Side-chain substitutions in a minibinder against a Rothia DUF6318 protein

The target is a DUF6318 domain-containing protein from Rothia.

Target sequence: MKFGDYQTVGKFEAGTVEHPAVSTPIPRPHQTFQDYYVSNIYSAVGLWVSALNYLLLTGEVEPLKVIDPELKTARPDIVKLYEDETGWVMSQDKSPLKGELLEPHPAETLEDSKVFTWSARLNVDADALVFYADTKESRPLADVLRLQSGEVQLQIAYVEGKWRSDTAYHSIYTVS

Starting binder sequence: SEKKAFQKKFDNILFRIFPTEDLEEFKRLEKQLQQLPNEFPAYKEMVDITLEMVAELREELEQ

A model of the two together, with the target as the first chain:
């Protein structure tokens, strides 16, 4: 499924051993995203996936905060690589983290709860790598992220006029 | 209520648009969305804004 709008900031160039990605498209929710329509949960999941990919390719967390203000699903280990200038992700695809929704629409947990679940499968592009500039070594991004296998139950709630991810870190990633 | 009736039809059309990869079916569903204000005139602005987003998705599909 297609996810979200992006602000194009130039021609995307993948990270290489010489530099991090350039001109990574910025996730941008559509204008009415925060209105209460159940179809906007699709856009919320899309924003979450695209914002995680933006974090992976740039180290920037601000797009993710729109849907996950506490950064529950962020990767601080990846962010630190960018902050310290000690590494970055190399991916030809601007979206190395892939999501597939497994149901035609979300389910509300209780009538009028405004808390929804939606089962998904998450995968990491096998060709994506994390490059560690200090050691000049690379690791598969899949090995760094260590996603949960199988289905992930995403949880999205409408709280105080905004869609929010309530999905736990350990629902997405294996805990080490 | 009128709001809930609109929401149900609006959400149904969009949940059919989002997974569609066939351009002709996408355009057919886009037309259904365009016609929704005929039944629900109070929601024309919401539909028009949404059509701008849907048009961007259609343009990506046309590439």
């Amino acid at each position: 499924m297609k996810f979200g709008d992006y602000q194009t900031v130039g021609k995307f160039e993948a990270g290489t051993v010489e530099h991090p990605a350039v001109s990574t498209p910025i996730p941008r929710p559509h204008q009415t995203f925060q209105d209460y329509y159940v179809s906007n949960i699709y856009s919320a999941v899309g924003l979450w996936v695209s914002a995680l990919n933006y974090l992976l390719l740039t180290g920037e967390v601000e797009p993710l905060k729109v849907i996950d203000p506490e950064l529950k699903t962020a990767r601080p280990d990846i962010v630190k690589l960018y902050e310290d200038e000690t590494g970055w992700v190399m991916s030809q695809d601007k979206s190395p983290l892939k999501g597939e929704l497994l149901e035609p629409h979300p389910a509300e947990t209780l009538e009028d709860s405004k808390v929804f679940t939606w089962s998904a499968r998450l995968n990491v592009d096998a060709d994506a790598l994390v490059f560690y500039a200090d050691t000049k070594e690379s690791r598969p991004l899949a090995d760094v992220l260590r996603l949960q296998s199988g289905e992930v139950q995403l949880q999205i709630a409408y709280v105080e006029g905004k869609w929010r991810s309530d999905t736990a870190y350990h629902s997405i990633y294996t805990v080490s | 209520s009128e709001k809930k009736a609109f929401q149900k039809k609006f959400d149904n059309i969009l949940f059919r648009i989002f997974p569609t990869e066939d351009l002709e079916e996408f355009k057919r569903l886009e037309k259904q969305l365009q016609q929704l204000p005929n039944e629900f005139p109070a929601y024309k602005e919401m539909v028009d804004i949404t059509l701008e987003m849907v048009a961007e998705l259609r343009e990506e599909l046309e590439q």

All structures and effects described here are computed predictions, plausible but not verified by measurement.

Variant 1. For M46W, in the binder's third helix, the model expects binding to fall relative to the template, meaning the best design so far and here the starting sequence. Tryptophan replaces a flexible side chain with a bulky, rigid one, but neither design can be placed reliably on the target, so contacts cannot explain the decline. Met46 stays.

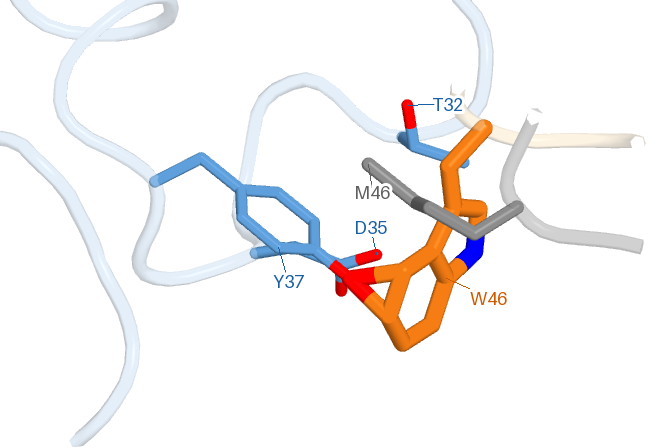
M46W near target Thr32, Asp35 and Tyr37, with the old side chain gray, the new one orange and target residues blue. Dashes in these pictures mark polar contacts in a single prediction; the discussion ignores those that don't recur across predictions.

Variant 2. Given F15Y and F18I in the first helix and F26Y in the second, predicted binding drops. Two phenylalanines gain a hydroxyl, and another gives way to a branched aliphatic side chain. The binder's placement remains uncertain and the three effects cannot be separated. The template is unchanged.

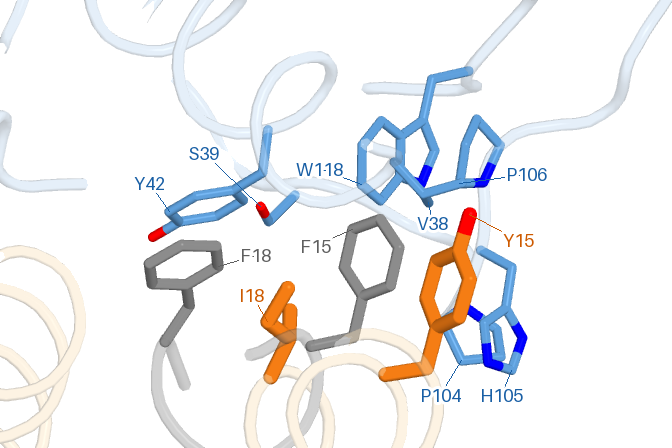
F15Y and F18I with target Val38, Ser39, Tyr42, His105 and Trp118.

Variant 3. Binding is evaluated for M53Y, in the third helix, and the substitution is predicted to help. The binder now adopts a well-defined position, with its Tyr53 resting against His30 in a target loop. An aromatic ring plausibly gives the histidine a flatter, firmer partner than methionine does. This variant becomes the template.

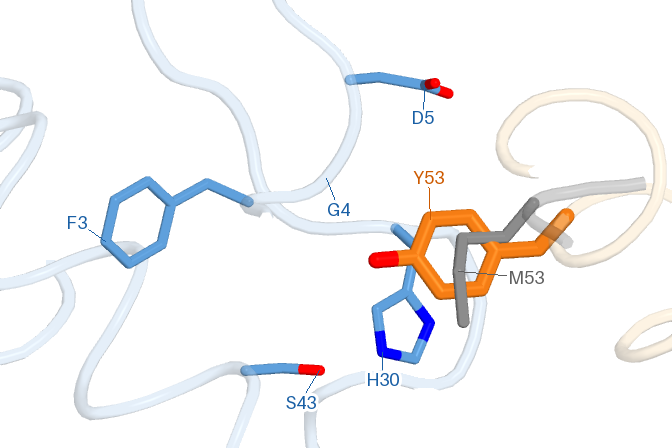
M53Y with target Asp5, His30 and Ser43.

Variant 4. With N12D and T50K, predicted affinity improves over the template. Binder position 12, in the first helix, makes no lasting contact before or after. In the third helix, Thr50 only grazes target Thr32, whereas Lys50 hydrogen-bonds to target His30, Thr32 and Asn40. The reach of lysine's amino group is the likelier source of the gain, although this pairing does not isolate it. Both substitutions are carried forward.

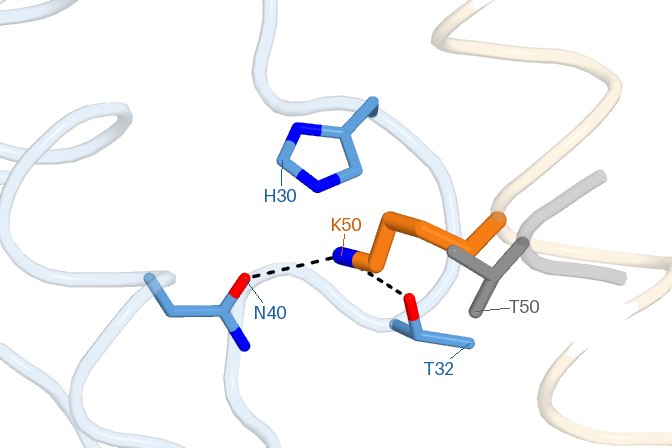
T50K with target His30, Thr32 and Asn40.

Variant 5. After F6L and E56S, the binder is expected to hold the target more loosely than the template does. In the first helix, Leu6 loses the contact that Phe6 makes with target Tyr37. In the third, Ser56 removes a negative charge near target Asp5. Binder Lys50 also gives up its hydrogen bond to target His30 and gains contact with Tyr37. The losses may outweigh any relief from repulsion, and neither substitution is kept.

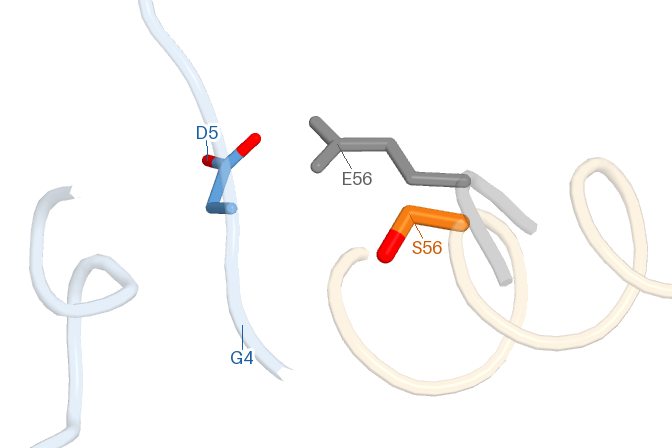
E56S with target Gly4 and Asp5.

Variant 6. Together, F15I, E21F and Y53R greatly weaken predicted binding. In the template, binder Phe15 lies against target Val38, Ser39, His105, Pro106 and Trp118, binder Tyr53 meets target His30, and Glu21, in a binder loop, has no regular partner. The variant has no dependable placement. Removing two interface rings is a reasonable explanation, but the blame cannot be apportioned. The template stands.

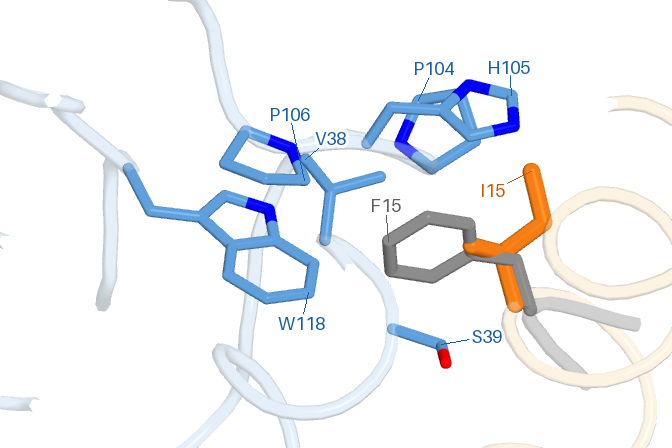
F15I, laid onto the template's pose, with target Val38, Ser39, His105, Pro106 and Trp118.

Variant 7. For D11E, in the first helix, the model expects binding to fall sharply. Binder Asp11 fits against target Tyr37, Val38 and Ser39, hydrogen-bonding to the backbone of the latter two and to the Ser39 side chain. Glutamate keeps the charge, yet the complex is no longer well defined. Its extra methylene probably carries the carboxylate past these partners. Asp11 is retained.

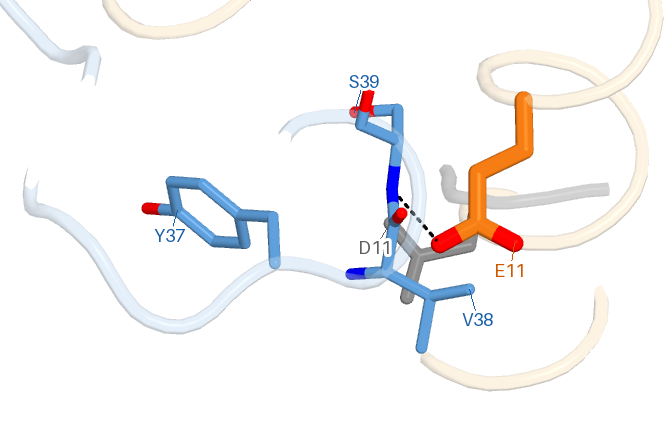
D11E with target Tyr37, Val38 and Ser39.

Variant 8. Given Y53L, modelled binding to the target drops. Binder Leu53 still touches target His30, but the hydrogen bond from binder Lys50 to that histidine disappears. Hydrophobic contact alone seems not to replace tyrosine, whose ring may fit His30 better and help to position its neighbours. Tyr53 stays.

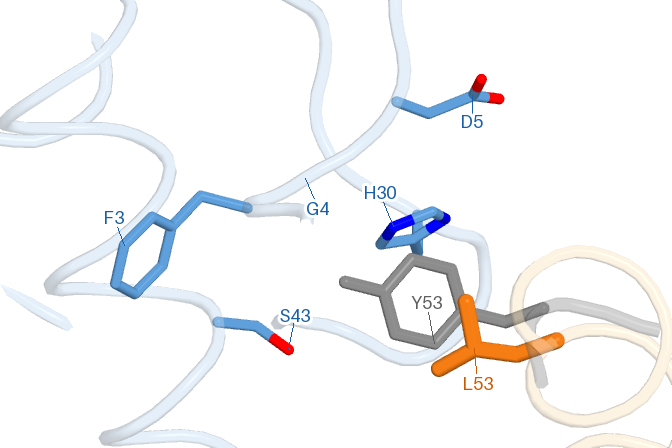
Y53L with target Asp5, His30 and Ser43.

Variant 9. Binding is evaluated for F15S, which is predicted to hurt it severely. Binder Phe15 spans a patch running from target Val38 and Ser39 to His105, Pro106 and Trp118, and with serine the model cannot settle on a bound arrangement. A small polar side chain presumably leaves this largely nonpolar surface uncovered. The substitution is discarded.

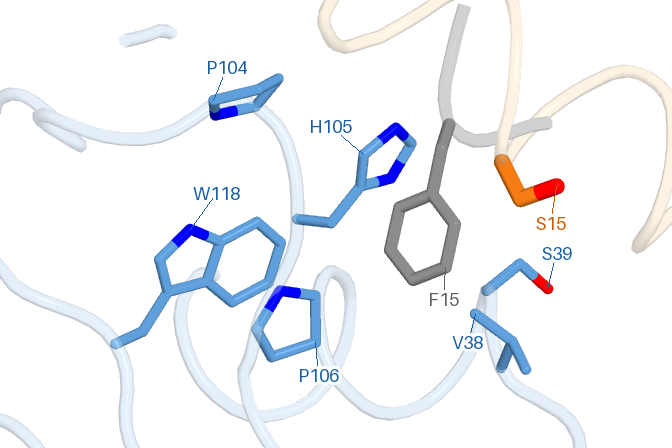
F15S with target Val38, Ser39, His105, Pro106 and Trp118.

Variant 10. With E60L, in the third helix, computed affinity diminishes versus the template. Both side chains lie against target Lys2, so the contacts show no clear cause. Glutamate may offer a general electrostatic attraction to the lysine that leucine cannot. The template keeps Glu60.

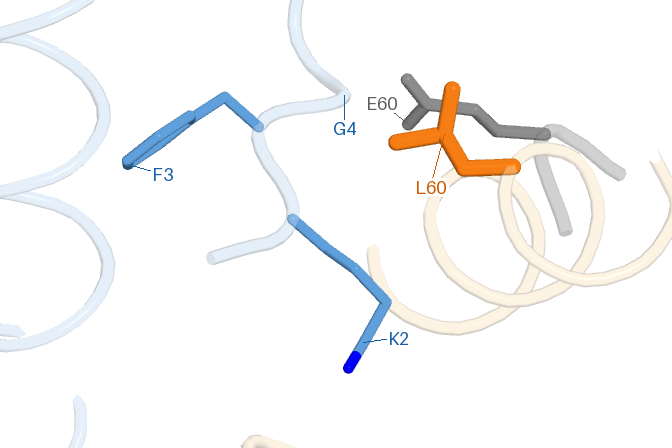
E60L with target Lys2, Phe3 and Gly4.

Variant 11. After F18R and L57M, the binder is predicted to hold on far more loosely than the template does. Binder Phe18 rests on Ser39 and Tyr42 of a target helix, while Leu57, in the binder's third helix, merely brushes target Lys2 and Gly4. The variant's position is uncertain. Exchanging the ring for a charged side chain is the more likely cause, though it is not tested alone. Neither substitution is adopted.

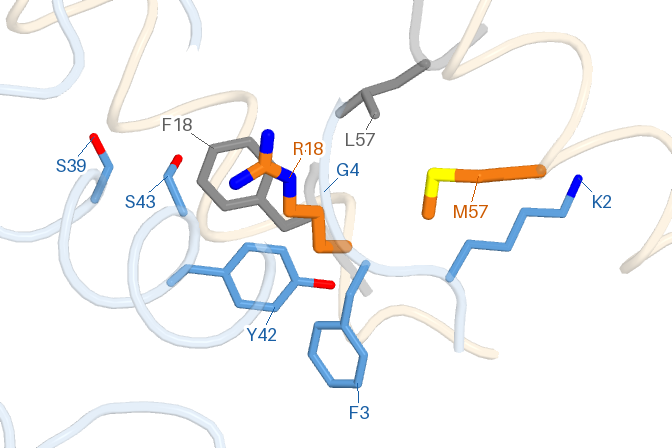
F18R and L57M with target Lys2, Gly4, Ser39 and Tyr42.

Variant 12. The combination of F6Y, F18D and I49L strongly weakens modelled binding. All three positions touch the target in the template: binder Phe6 at target Tyr37, Phe18 at target Ser39 and Tyr42, and the third helix's Ile49 at target Gln31 and Thr32. No reliable complex emerges afterwards. F18D is chemically the most drastic change, putting a carboxylate where a ring packed, but the other two may contribute. The template is unchanged.

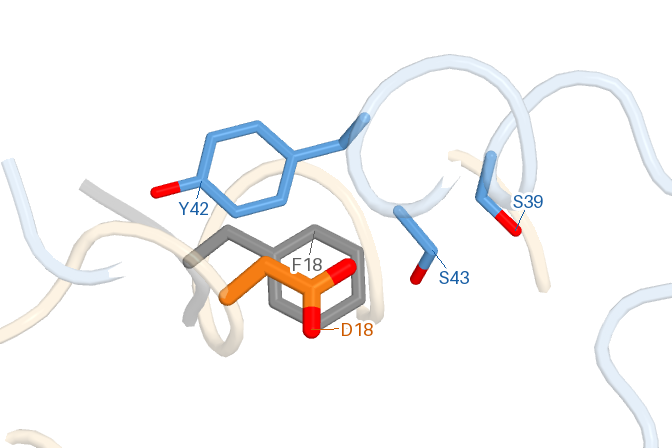
F18D with target Ser39, Tyr42 and Ser43.

Variant 13. For D11T, the model expects a steep fall in binding. The binder again loses its defined placement. Threonine can form hydrogen bonds, but its lone hydroxyl probably cannot reproduce those of the aspartate with target Val38 and Ser39. Taken with D11E, this suggests that the site needs both a carboxylate and a short reach. Asp11 stays.

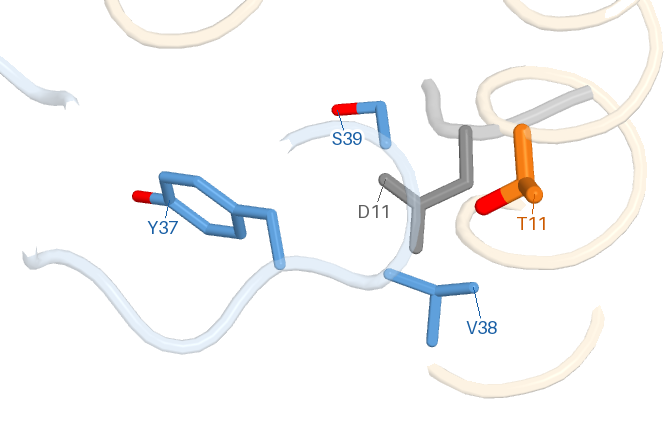
D11T with target Tyr37, Val38 and Ser39.

Variant 14. Given K50G, predicted binding drops a long way. Glycine removes the side chain that hydrogen-bonds to target His30, Thr32 and Asn40, and the bound position becomes unclear. The result supports an important role for binder Lys50, although glycine may also destabilize the third helix. Lysine is kept.

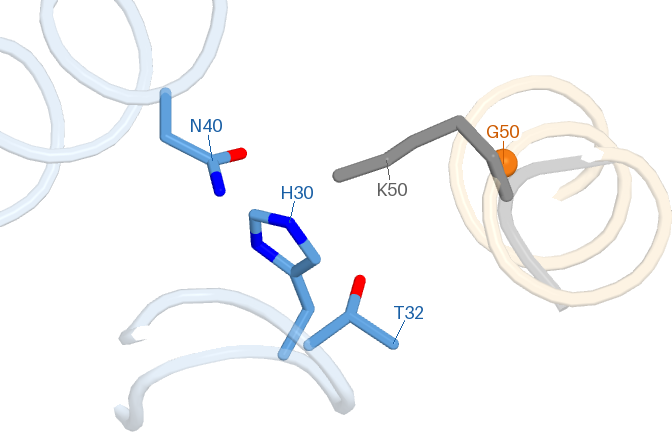
K50G, laid onto the template's pose, with target His30, Thr32 and Asn40.

Variant 15. Binding is evaluated for M46Y, which is predicted to help greatly. Binder Tyr46 preserves methionine's contacts with target Thr32 and Tyr37 and adds both packing and a hydrogen bond with target Asp35. These gains apparently outweigh the lost contact between binder Ile49 and target Thr32. Bulk alone is an unlikely explanation, since tryptophan was unfavourable here, albeit in the starting sequence. This variant becomes the template.

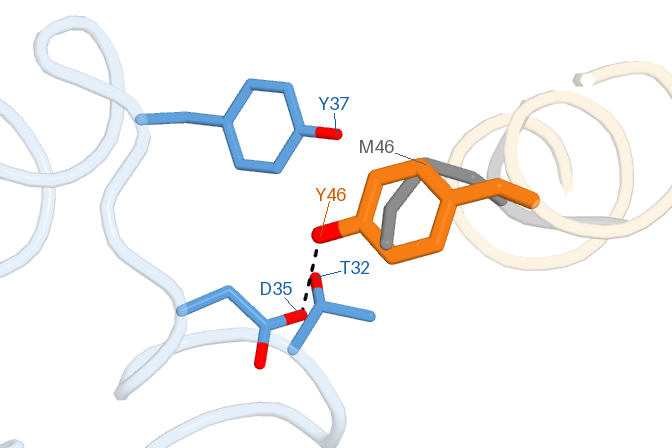
M46Y with target Thr32, Asp35 and Tyr37.

Variant 16. With F15I, F18L and E60D, predicted affinity is lower than the template's. Binder Ile15 reaches only Ser39 and Trp118 of the target patch that phenylalanine covers, and binder Leu18 keeps target Tyr42 but loses Ser39. Binder Asp60 forms a salt bridge with target Lys2, whereas Glu60 sits near the like charge of target Asp5. The reduced packing seems to cost more than the charge pair returns, and none of the three is kept.

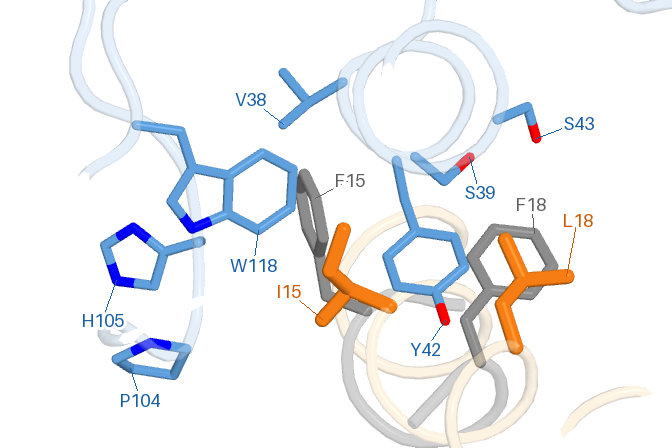
F15I and F18L with target Val38, Ser39, Tyr42, His105 and Trp118.

Variant 17. After Q7E, F15L and Y46I, the binder is expected to hold the target more tightly than the template does. In the first helix, Glu7 still touches target Tyr37 but lacks glutamine's hydrogen bond to the backbone of target Tyr36. Binder Leu15 retains only target Ser39 and His105. Binder Ile46 retains only target Tyr37, which binder Phe6 no longer meets. The one gain is a hydrogen bond from binder Asp12 to target His105. With so much lost, the contacts do not readily explain the improvement, and no single substitution can be credited. All three enter the template.

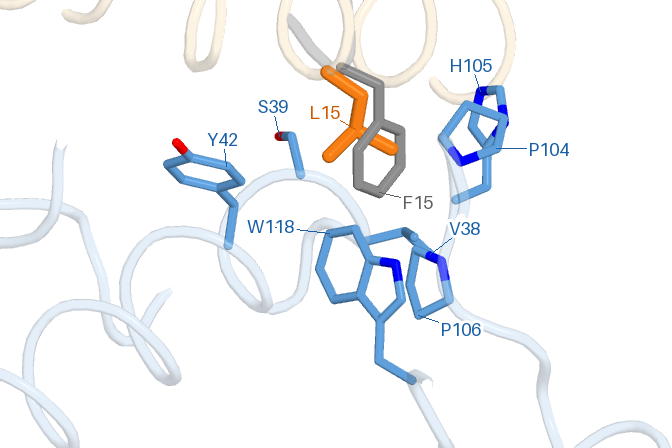
F15L with target Val38, Ser39, His105, Pro106 and Trp118.

Variant 18. Together, D12N, L15S and F18H weaken computed binding drastically. They neutralize the binder aspartate that bonds to target His105 and put polar side chains where binder Leu15 and Phe18 cover target Ser39, His105 and Tyr42. The model no longer places the binder with confidence. The earlier F15S result suggests that serine is at least part of the problem. The template stands.

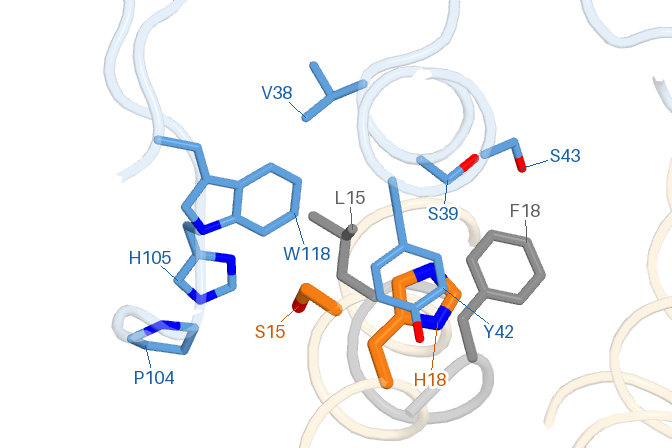
L15S and F18H with target Ser39, Tyr42, His105 and Trp118.

Variant 19. For L14F, in the first helix, the model expects binding to fall substantially. Binder Phe14 touches target Ser39 as leucine does, but Pro19, in a binder loop, loses contact with target Tyr42. The larger ring may shift the end of the helix away from the target, although the visible change is small for so large an effect. Leu14 is retained.

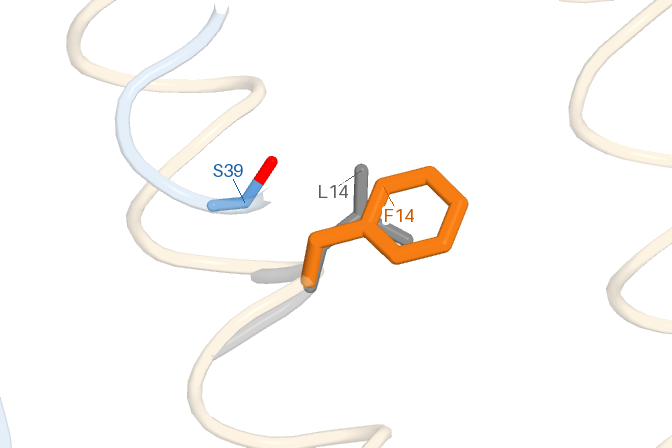
L14F with target Ser39.

The best design overall is variant 17, which is predicted to bind far better than the starting sequence and has a confidently modelled interface. It carries Q7E, N12D, F15L, M46I, T50K and M53Y.

Final binder sequence: SEKKAFEKKFDDILLRIFPTEDLEEFKRLEKQLQQLPNEFPAYKEIVDIKLEYVAELREELEQ

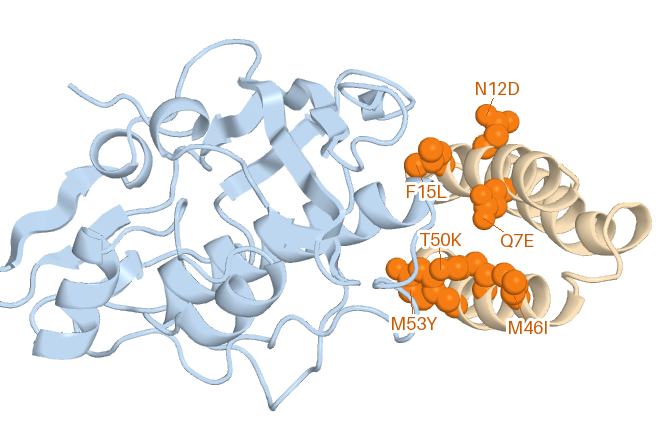
The final complex, with the target pale blue, the binder pale orange and side chains that differ from the start as orange spheres.

The predictions favor a binder that engages this target through its first and third helices. On the first, they call for aspartate at position 11 to hydrogen-bond with target Val38 and Ser39, surrounded by hydrophobic side chains. Binder Phe10 covers target Tyr37, Leu14 covers target Ser39, and Phe18, helped by the neighbouring Pro19, covers target Tyr42. Position 15 accommodates phenylalanine or leucine against target Ser39 and His105, although leucine is tested only alongside other substitutions. In the final design, binder Asp12 also bonds to that histidine, and binder Glu7 touches target Tyr37.

On the third helix, the predictions favor lysine at position 50, reaching target Thr32 and Asn40, and tyrosine at 53, which lies against target His30 and in the final design hydrogen-bonds to target Asp5. Position 46 suits a side chain that packs against target Tyr37: tyrosine has the clearest individual support, while isoleucine belongs to the best combination.

The predictions argue against lengthening or neutralizing binder Asp11, enlarging Leu14 to phenylalanine, placing serine at 15, removing the Lys50 side chain, or putting leucine at 53 or 60. Every variant that replaces Phe18 or puts isoleucine at 15 also fares worse, though always in company with other substitutions.